Redesigning a minibinder for Regulator of sigma D

The target was Regulator of sigma D from Sodalis glossinidius.

Target sequence: MLNQLENLAKCVGGNNELIDQWLQARKGLLVAYYHLIGLKPNKEKHTPLDEEALDAFCHQLVDYLSAGHFLVYDSIVPEGESSSTLTYSGLQENTQQIMALYDSHLENAIDHDNYLSFQEALSGVGEALATRFVLEDKLIQQAME

Starting binder sequence: GLSLEEVLSLLTDDQRKEIELLWKAMVELDDDVTMTEDDYIVFAYEQAKIAIEYYNYPLFKYTFNLNQ

This is the structural model for those sequences.
Amino acid sequence: MLNQLENLAKCVGGNNELIDQWLQARKGLLVAYYHLIGLKPNKEKHTPLDEEALDAFCHQLVDYLSAGHFLVYDSIVPEGESSSTLTYSGLQENTQQIMALYDSHLENAIDHDNYLSFQEALSGVGEALATRFVLEDKLIQQAME
Amino acid sequence: GLSLEEVLSLLTDDQRKEIELLWKAMVELDDDVTMTEDDYIVFAYEQAKIAIEYYNYPLFKYTFNLNQ
């Protein structure tokens, strides 16, 4: 994931400030996710149910999804480009999947005392994000053609 | 635990690069970093092993790019 992000950021290389800022936001989101799954480079702040880390991730997740749908996708896709229709549908379905996991399992995980359900939801969100970034990279590559 | 040399022999070039980029991103975003890059490589590998064995959590998928 980060290797693909680094390569794409290099290709954009300041040619589109909106895309550069968007990829920087994606990096921040990934760091927040990796904090939750125990890859923080400071052992003193690692816990299985870190409420502060969860709140930070959820906030960044909602902001990232909103920025995509309400700002970025329309700004970078050429008008009348029909090949983007499947990518938009895929992104909408991906958002529905992420928000179902978010609403049901992540937002209320601390209150439910169900660590296994939380871990499954976090894994599902990670998979959905990986899929989402593939779709978003297709939009970026089309915008640079 | 494993030494740096042992971990580097177990990682593919792509997996190593993912961990190195993750460490760089955490430093860039002003985390409380208390490890060197070399220490983090060993730590991230060991955490991925523990997450799989202990929590049945497919951490390798996201950290090490194992599904590509």
């Amino acid at each position: 994931m980060l290797n693909q992000l680094e390569n794409l950021a290099k290709c954009v290389g300041g040619n589109n400030e909106l895309i550069d800022q968007w990829l920087q936001a994606r990096k921040g989101l990934l760091v927040a996710y990796y904090h939750l799954i125990g890859l923080k480079p400071n052992k003193e702040k690692h816990t299985p149910l870190d409420e502060e880390a969860l709140d930070a991730f959820c906030h960044q997740l909602v902001d990232y999804l909103s920025a995509g749908h309400f700002l970025v996708y329309d700004s970078i896709v050429p008008e009348g480009e029909s090949s983007s229709t499947l990518t938009y549908s895929g992104l909408q379905e991906n958002t529905q999947q992420i928000m179902a996991l978010y609403d049901s399992h992540l937002e209320n995980a601390i209150d439910h005392d169900n660590y296994l359900s939380f871990q499954e939801a976090l894994s599902g969100v990670g998979e959905a994000l990986a899929t989402r970034f593939v779709l978003e990279d297709k939009l970026i590559q089309q915008a640079m053609e | 635990g494993l030494s740096l040399e042992e971990v580097l022999s177990l990682l593919t070039d792509d997996q190593r690069k993912e961990i190195e980029l993750l460490w760089k991103a955490m430093v860039e975003l002003d985390d409380d970093v208390t490890m060197t890059e070399d220490d983090y490589i060993v730590f991230a590998y060991e955490q991925a092993k523990i997450a799989i064995e202990y929590y049945n959590y497919p951490l390798f998928k996201y950290t090490f790019n194992l599904n590509q």

All structures and changes in binding described here came from computation, not from experiment.

The first variant changed the binder's lysine 17 to arginine and phenylalanine 60 to leucine, and computed binding went up slightly. In helix 2, Arg17 traded a hydrogen bond to the target's Asn3 for a salt bridge with its Glu6, though it also approached the target's positive Lys10. In helix 4, Phe60 had made no steady contact, whereas Leu60 lay against target Tyr34 and Ile37. Either mutation could have helped, and both entered the baseline, the design on which subsequent mutations were made.

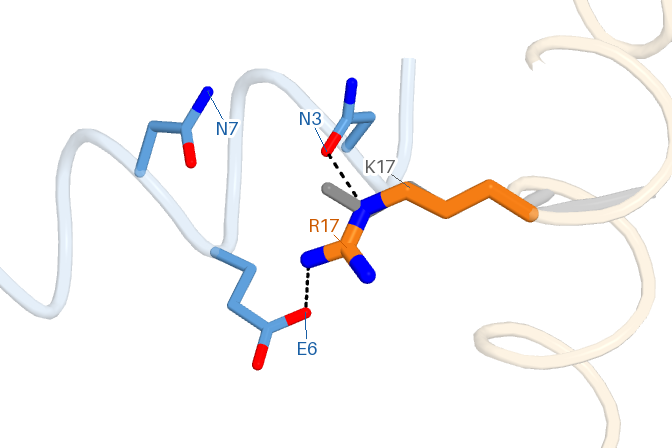
Lysine 17 to arginine, with the old side chain gray, the new one orange and target Asn3, Glu6 and Asn7 blue. In every panel, a dashed line is a polar contact in that particular model; the text follows the consensus of the predictions, so the two can differ.

Methionine 26 to phenylalanine, together with leucine 59 to valine, was computed to be favorable. In the baseline, Met26 of helix 2 touched target Val31, His35 and Pro41. Phe26 kept these and added Tyr34, Leu39 and Lys40, suggesting that a broad ring suited this largely nonpolar patch. Val59 stayed against target Tyr33 and Gly126 but lost a backbone hydrogen bond to Glu127. The two effects were not separated, and both mutations were carried forward.

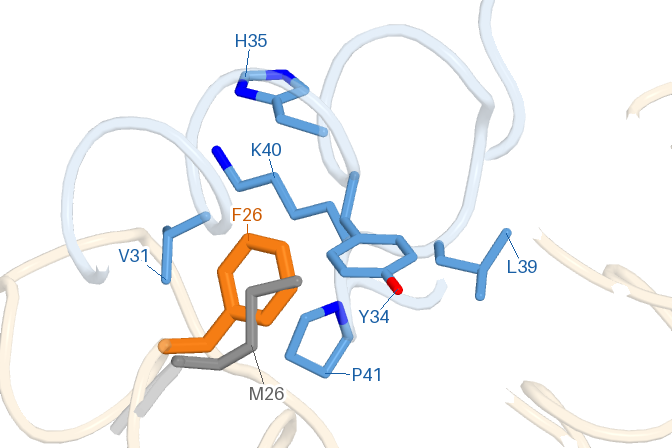
Methionine 26 to phenylalanine, with target Val31, Tyr34, His35, Leu39, Lys40 and Pro41.

Changing tyrosine 62 to lysine sent computed binding down. Tyr62, in helix 4, had only grazed target Glu127, and the lysine formed a salt bridge with it. Elsewhere a few contacts appeared, but binder Trp23 left target Pro41, and binder Ala25 and Leu29 left target Lys27. The new charge pair may have been too little compensation, since charged groups must shed water to meet. Tyr62 stayed.

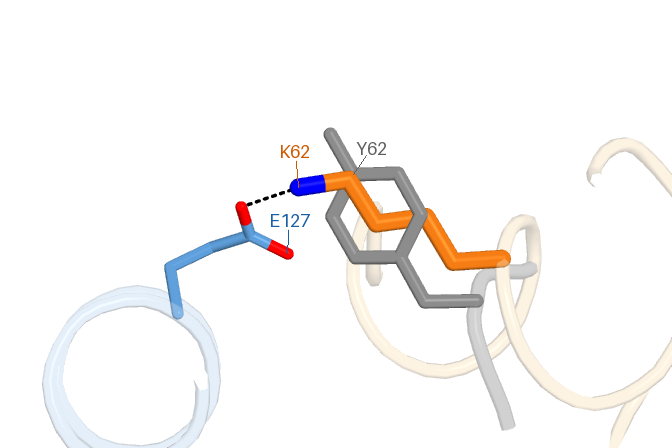
Tyrosine 62 to lysine, with target Glu127.

A variant combining leucine 29 to aspartate, methionine 35 to leucine and proline 58 to arginine was far inferior by the score. Leu29 had rested on target Lys27 and Val31, Met35 on the target loop from Pro41 to Lys43, and Pro58 on target Glu127. The mutated binder could not be placed reliably, so there were no trustworthy new contacts to show which mutation was responsible. All three were dropped.

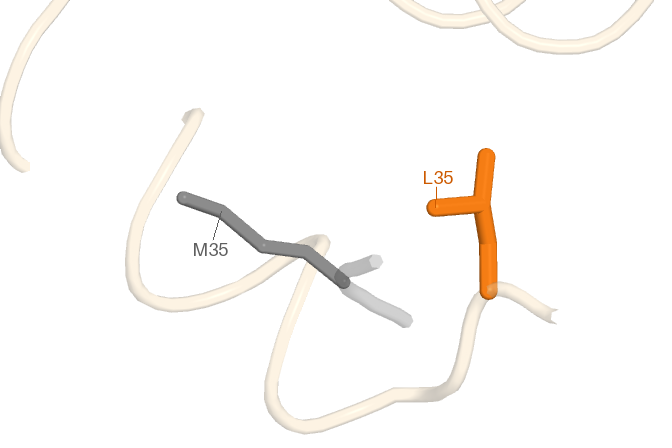
Methionine 35 to leucine, with the old binder overlaid on the new pose and no target residue near enough to draw.

Threonine 34 to aspartate, on its own, was computed to be strongly unfavorable. In the loop after helix 2, Thr34 had made a backbone-to-backbone hydrogen bond with target Pro41, touched Asn42 and hydrogen bonded to the backbone of Lys43. With aspartate, the binding arrangement became uncertain. A carboxylate cannot donate a hydrogen bond as threonine's hydroxyl can, and its charge may have been unwelcome so near the target's backbone. The baseline kept Thr34.

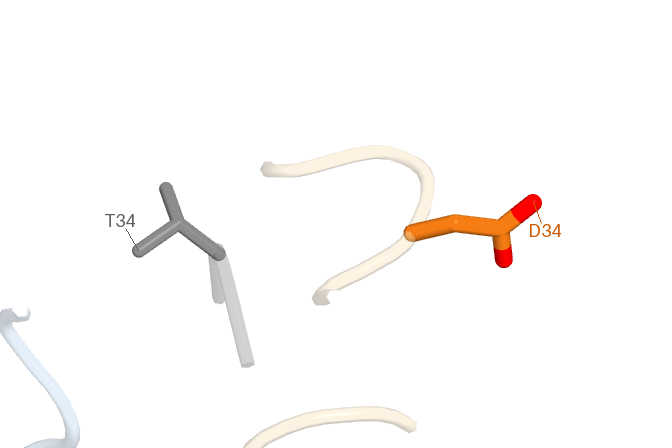
Threonine 34 to aspartate, with the old binder overlaid on the new pose and no target residue in drawing range.

With aspartate 32 to glutamine, valine 33 to tyrosine and valine 59 to leucine, computed binding went down sharply. Asp32 had touched target Lys40 and hydrogen bonded to Asn42, Val33 had sat on target Pro41, and Val59 on target Tyr33 and Gly126. No dependable complex emerged, and the variant was discarded. Because earlier designs had accommodated Leu59, the two loop mutations seemed the likelier cause.

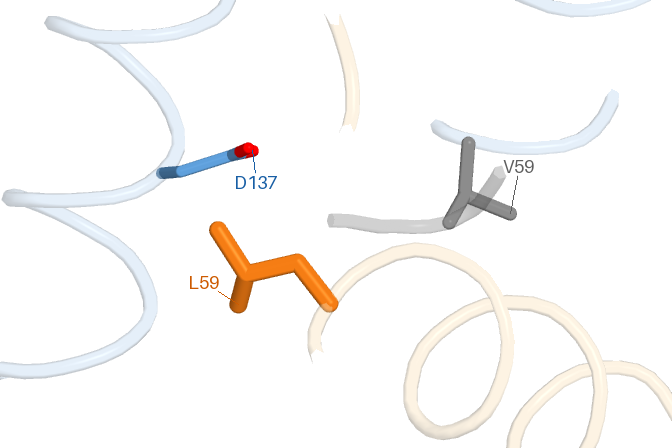
Valine 59 to leucine, with target Asp137 and the old binder overlaid on the new pose.

The combination of aspartate 13 to proline, aspartate 39 to glutamate and alanine 51 to leucine was slightly superior by the score. Position 13 had no lasting target contact before or after. In helix 3, Asp39 had only brushed target Lys43, while the longer Glu39 formed a salt bridge with it. Leu51 reached target Ile37 and Leu39, which alanine had not. Extra reach at either site plausibly helped, and all three mutations joined the baseline.

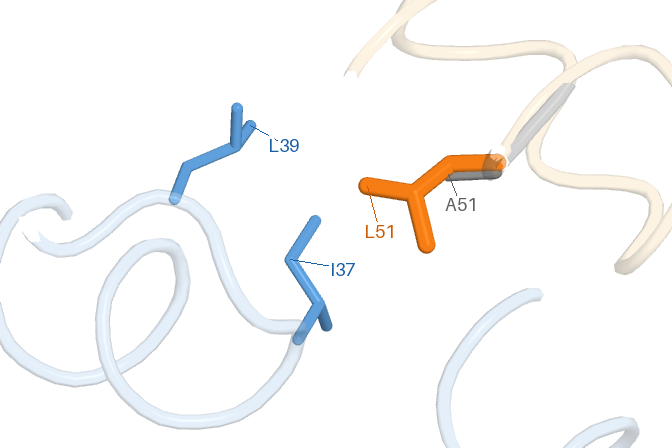
Alanine 51 to leucine, with target Ile37 and Leu39.

Mutating leucine 10 to lysine left computed binding about where it was. Neither side chain engaged the target steadily from this position in helix 1, which fit the result, although binder Thr63 picked up a contact with target Tyr34. The mutation was not kept.

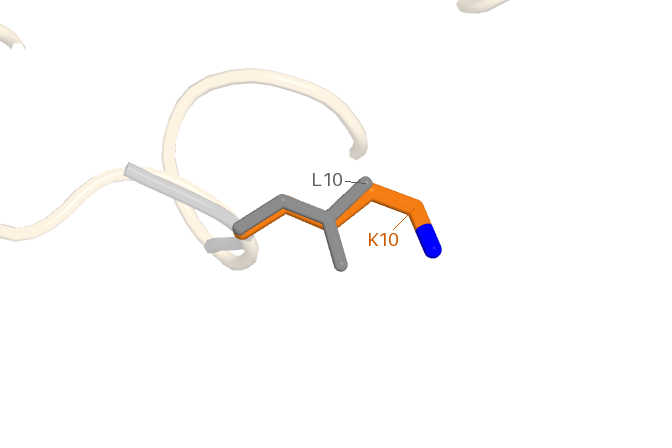
Leucine 10 to lysine, with no target residue close enough to show.

Next, arginine 17 to lysine with tyrosine 57 to phenylalanine was computed to be neutral. Lys17 gave up arginine's hydrogen bond to target Asn3 and its closeness to target Lys10, and paired with Glu6. In the loop before helix 4, Phe57 covered the same target residues as tyrosine had: Ile37, Gln119, Leu122 and Ser123. The baseline was unchanged.

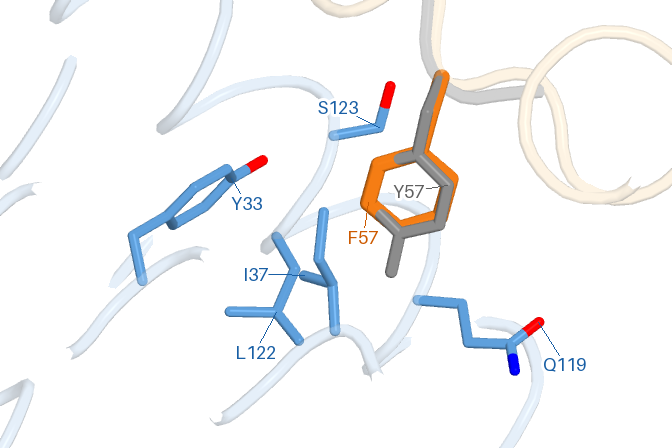
Tyrosine 57 to phenylalanine, with target Tyr33, Ile37, Gln119, Leu122 and Ser123.

Tryptophan 23 to tyrosine, also paired with tyrosine 57 to phenylalanine, was level with the baseline by the score. Tyr23 leaned on target Pro41 from helix 2 just as tryptophan had, and Phe57 again preserved the packing. A different aromatic ring apparently served at both sites, but neither was adopted.

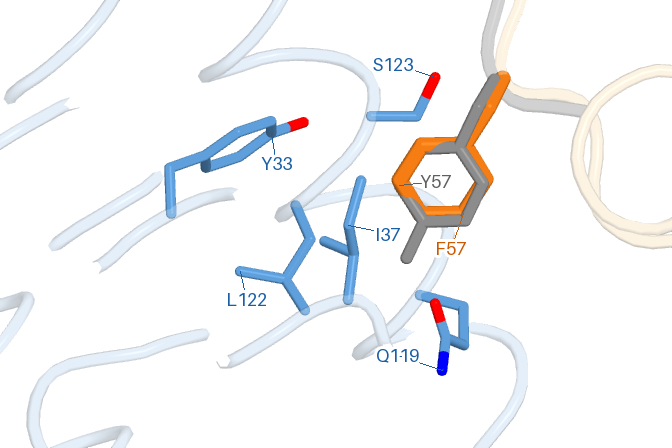
Tyrosine 57 to phenylalanine, beside target Tyr33, Ile37, Gln119, Leu122 and Ser123.

When leucine 29 to aspartate accompanied tyrosine 57 to phenylalanine, computed binding hardly moved. Asp29 lost leucine's contact with target Lys27 and only skimmed Val31, while Phe57 held its usual place. Neither was retained. This tolerance suggested that the earlier large drop involving Asp29 owed more to Leu35, Arg58 or the combination, though the baseline had changed since then.

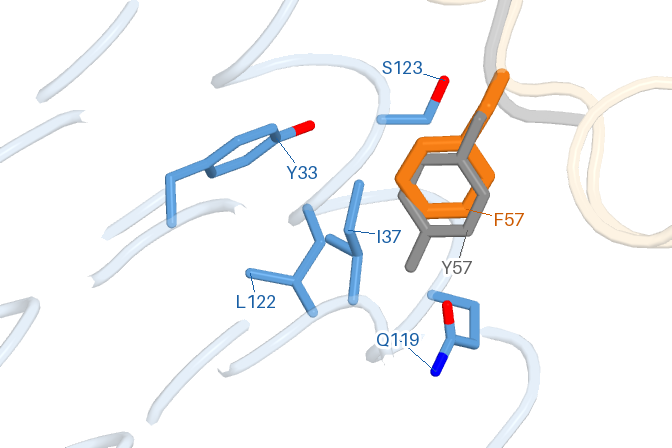
Target Tyr33, Ile37, Gln119, Leu122 and Ser123 around the mutation of tyrosine 57 to phenylalanine.

Alanine 44 to leucine, in helix 3, made computed binding go up. The contacts did not readily explain this: Ala44 had grazed target Leu39, and Leu44 had no consistent target contact. Binder Phe64 did settle against target Tyr34, so the larger side chain may have adjusted the packing of the binder's own helices. Leu44 became part of the baseline.

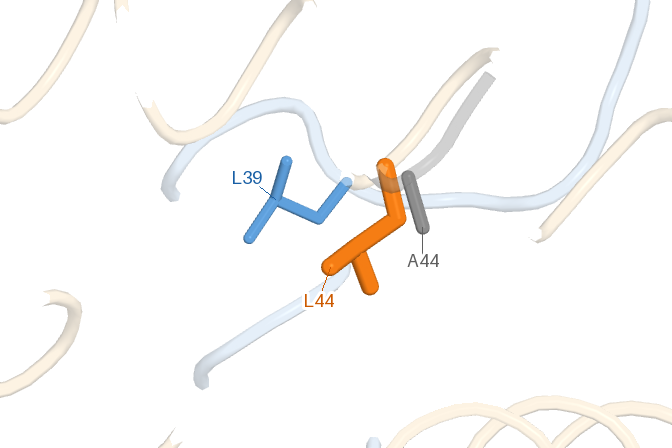
Alanine 44 to leucine, with target Leu39.

A variant carrying lysine 24 to glutamate, leucine 29 to valine and threonine 63 to alanine was about equal by the score. Position 24 stayed out of steady contact, and the shorter Val29 lost target Lys27 and scarcely reached Val31. Thr63 had lightly touched target Met1 and Tyr34, whereas Ala63 made a backbone hydrogen bond with Met1. Small gains and losses may have canceled, and none of the mutations was kept.

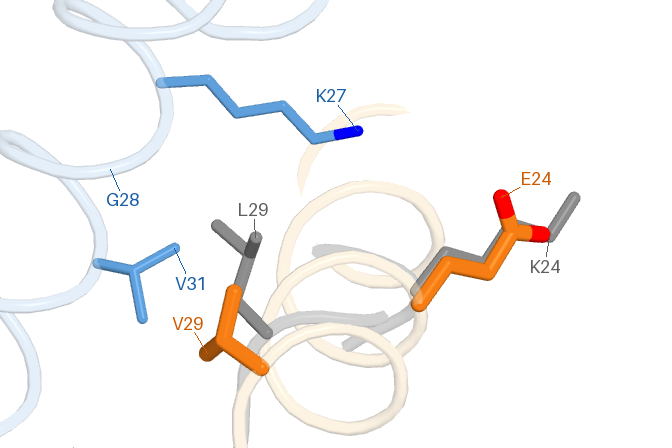
Leucine 29 to valine and lysine 24 to glutamate, with target Lys27, Gly28 and Val31.

Asparagine 56 to glycine plus tyrosine 57 to phenylalanine was computed to make little difference. The backbone hydrogen bond to target Ser123 passed from binder position 56 to 57. Phe57 kept the ring contacts but lacked tyrosine's hydrogen bond to target Gln119, which therefore seemed dispensable. The baseline stood.

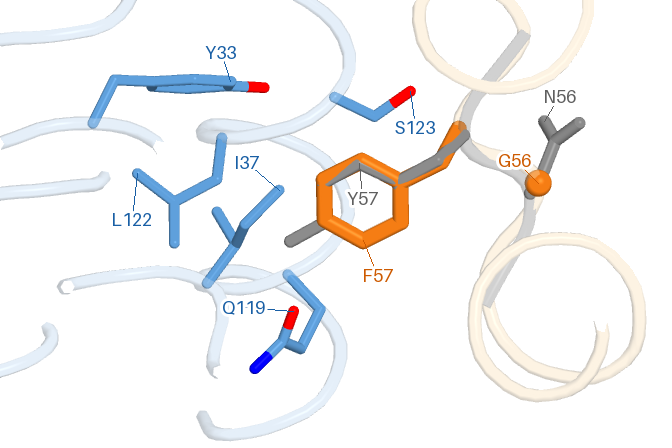
Tyrosine 57 to phenylalanine and asparagine 56 to glycine, with target Tyr33, Ile37, Gln119, Leu122 and Ser123.

After aspartate 32 to serine and proline 58 to glycine, computed binding was essentially unchanged. Ser32 replaced the salt bridge to target Lys40 with a hydrogen bond and kept the backbone bond to Asn42, though not the side-chain one. Pro58 had lain against target Glu127, while Gly58 only brushed that residue and Ser123. Both mutations were set aside.

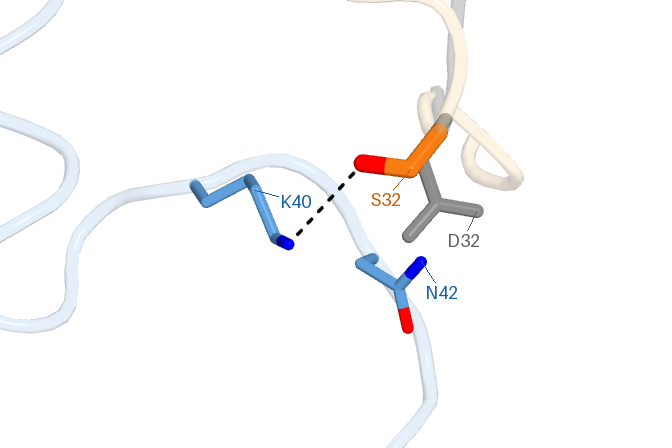
Aspartate 32 to serine, with target Lys40 and Asn42.

The best design was thus the baseline reached with alanine 44 to leucine. It differed from the start by Pro13, Arg17, Phe26, Glu39, Leu44, Leu51, Val59 and Leu60, was far superior to it by the score, and had a confidently predicted interface.

Final binder sequence: GLSLEEVLSLLTPDQRREIELLWKAFVELDDDVTMTEDEYIVFLYEQAKILIEYYNYPVLKYTFNLNQ

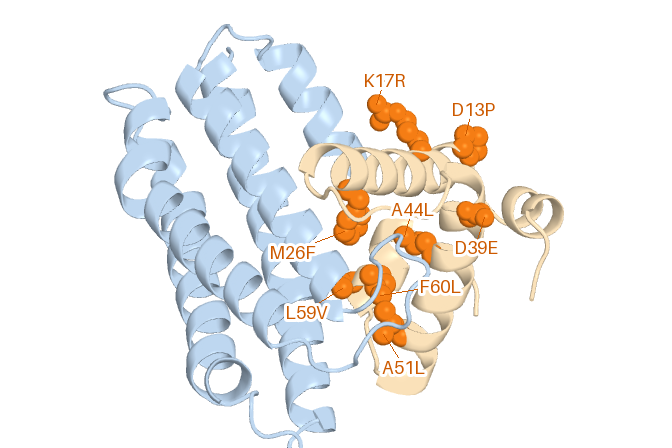
The whole final complex, with the target pale blue, the binder pale orange and side chains that differ from the start as orange spheres.

Overall, the predictions favored nonpolar coverage of the target from Val31 to Pro41, supplied by an aromatic ring at binder position 26 and leucines at 51 and 60, although each arrived alongside other mutations. Leucine at 44 was the only gain isolated to one mutation, and it probably acted indirectly. At 57, either tyrosine or phenylalanine served against target Ile37 and Leu122.

The favored designs also followed the target's Lys40 to Lys43 loop closely, using backbone hydrogen bonds from binder positions 32, 34 and 35, packing from Val33 and Met35, and a salt bridge from Glu39. Binder Glu18 held the backbone at the target's amino terminus, next to either arginine or lysine at 17, while positions 10, 24 and 29 tolerated the changes tried. The predictions argued against lysine at 62 and, most strongly, aspartate at 34. They also counseled care throughout binder residues 32 to 35: serine was accepted at 32, but every variant that lost a reliable pose carried a mutation in that loop.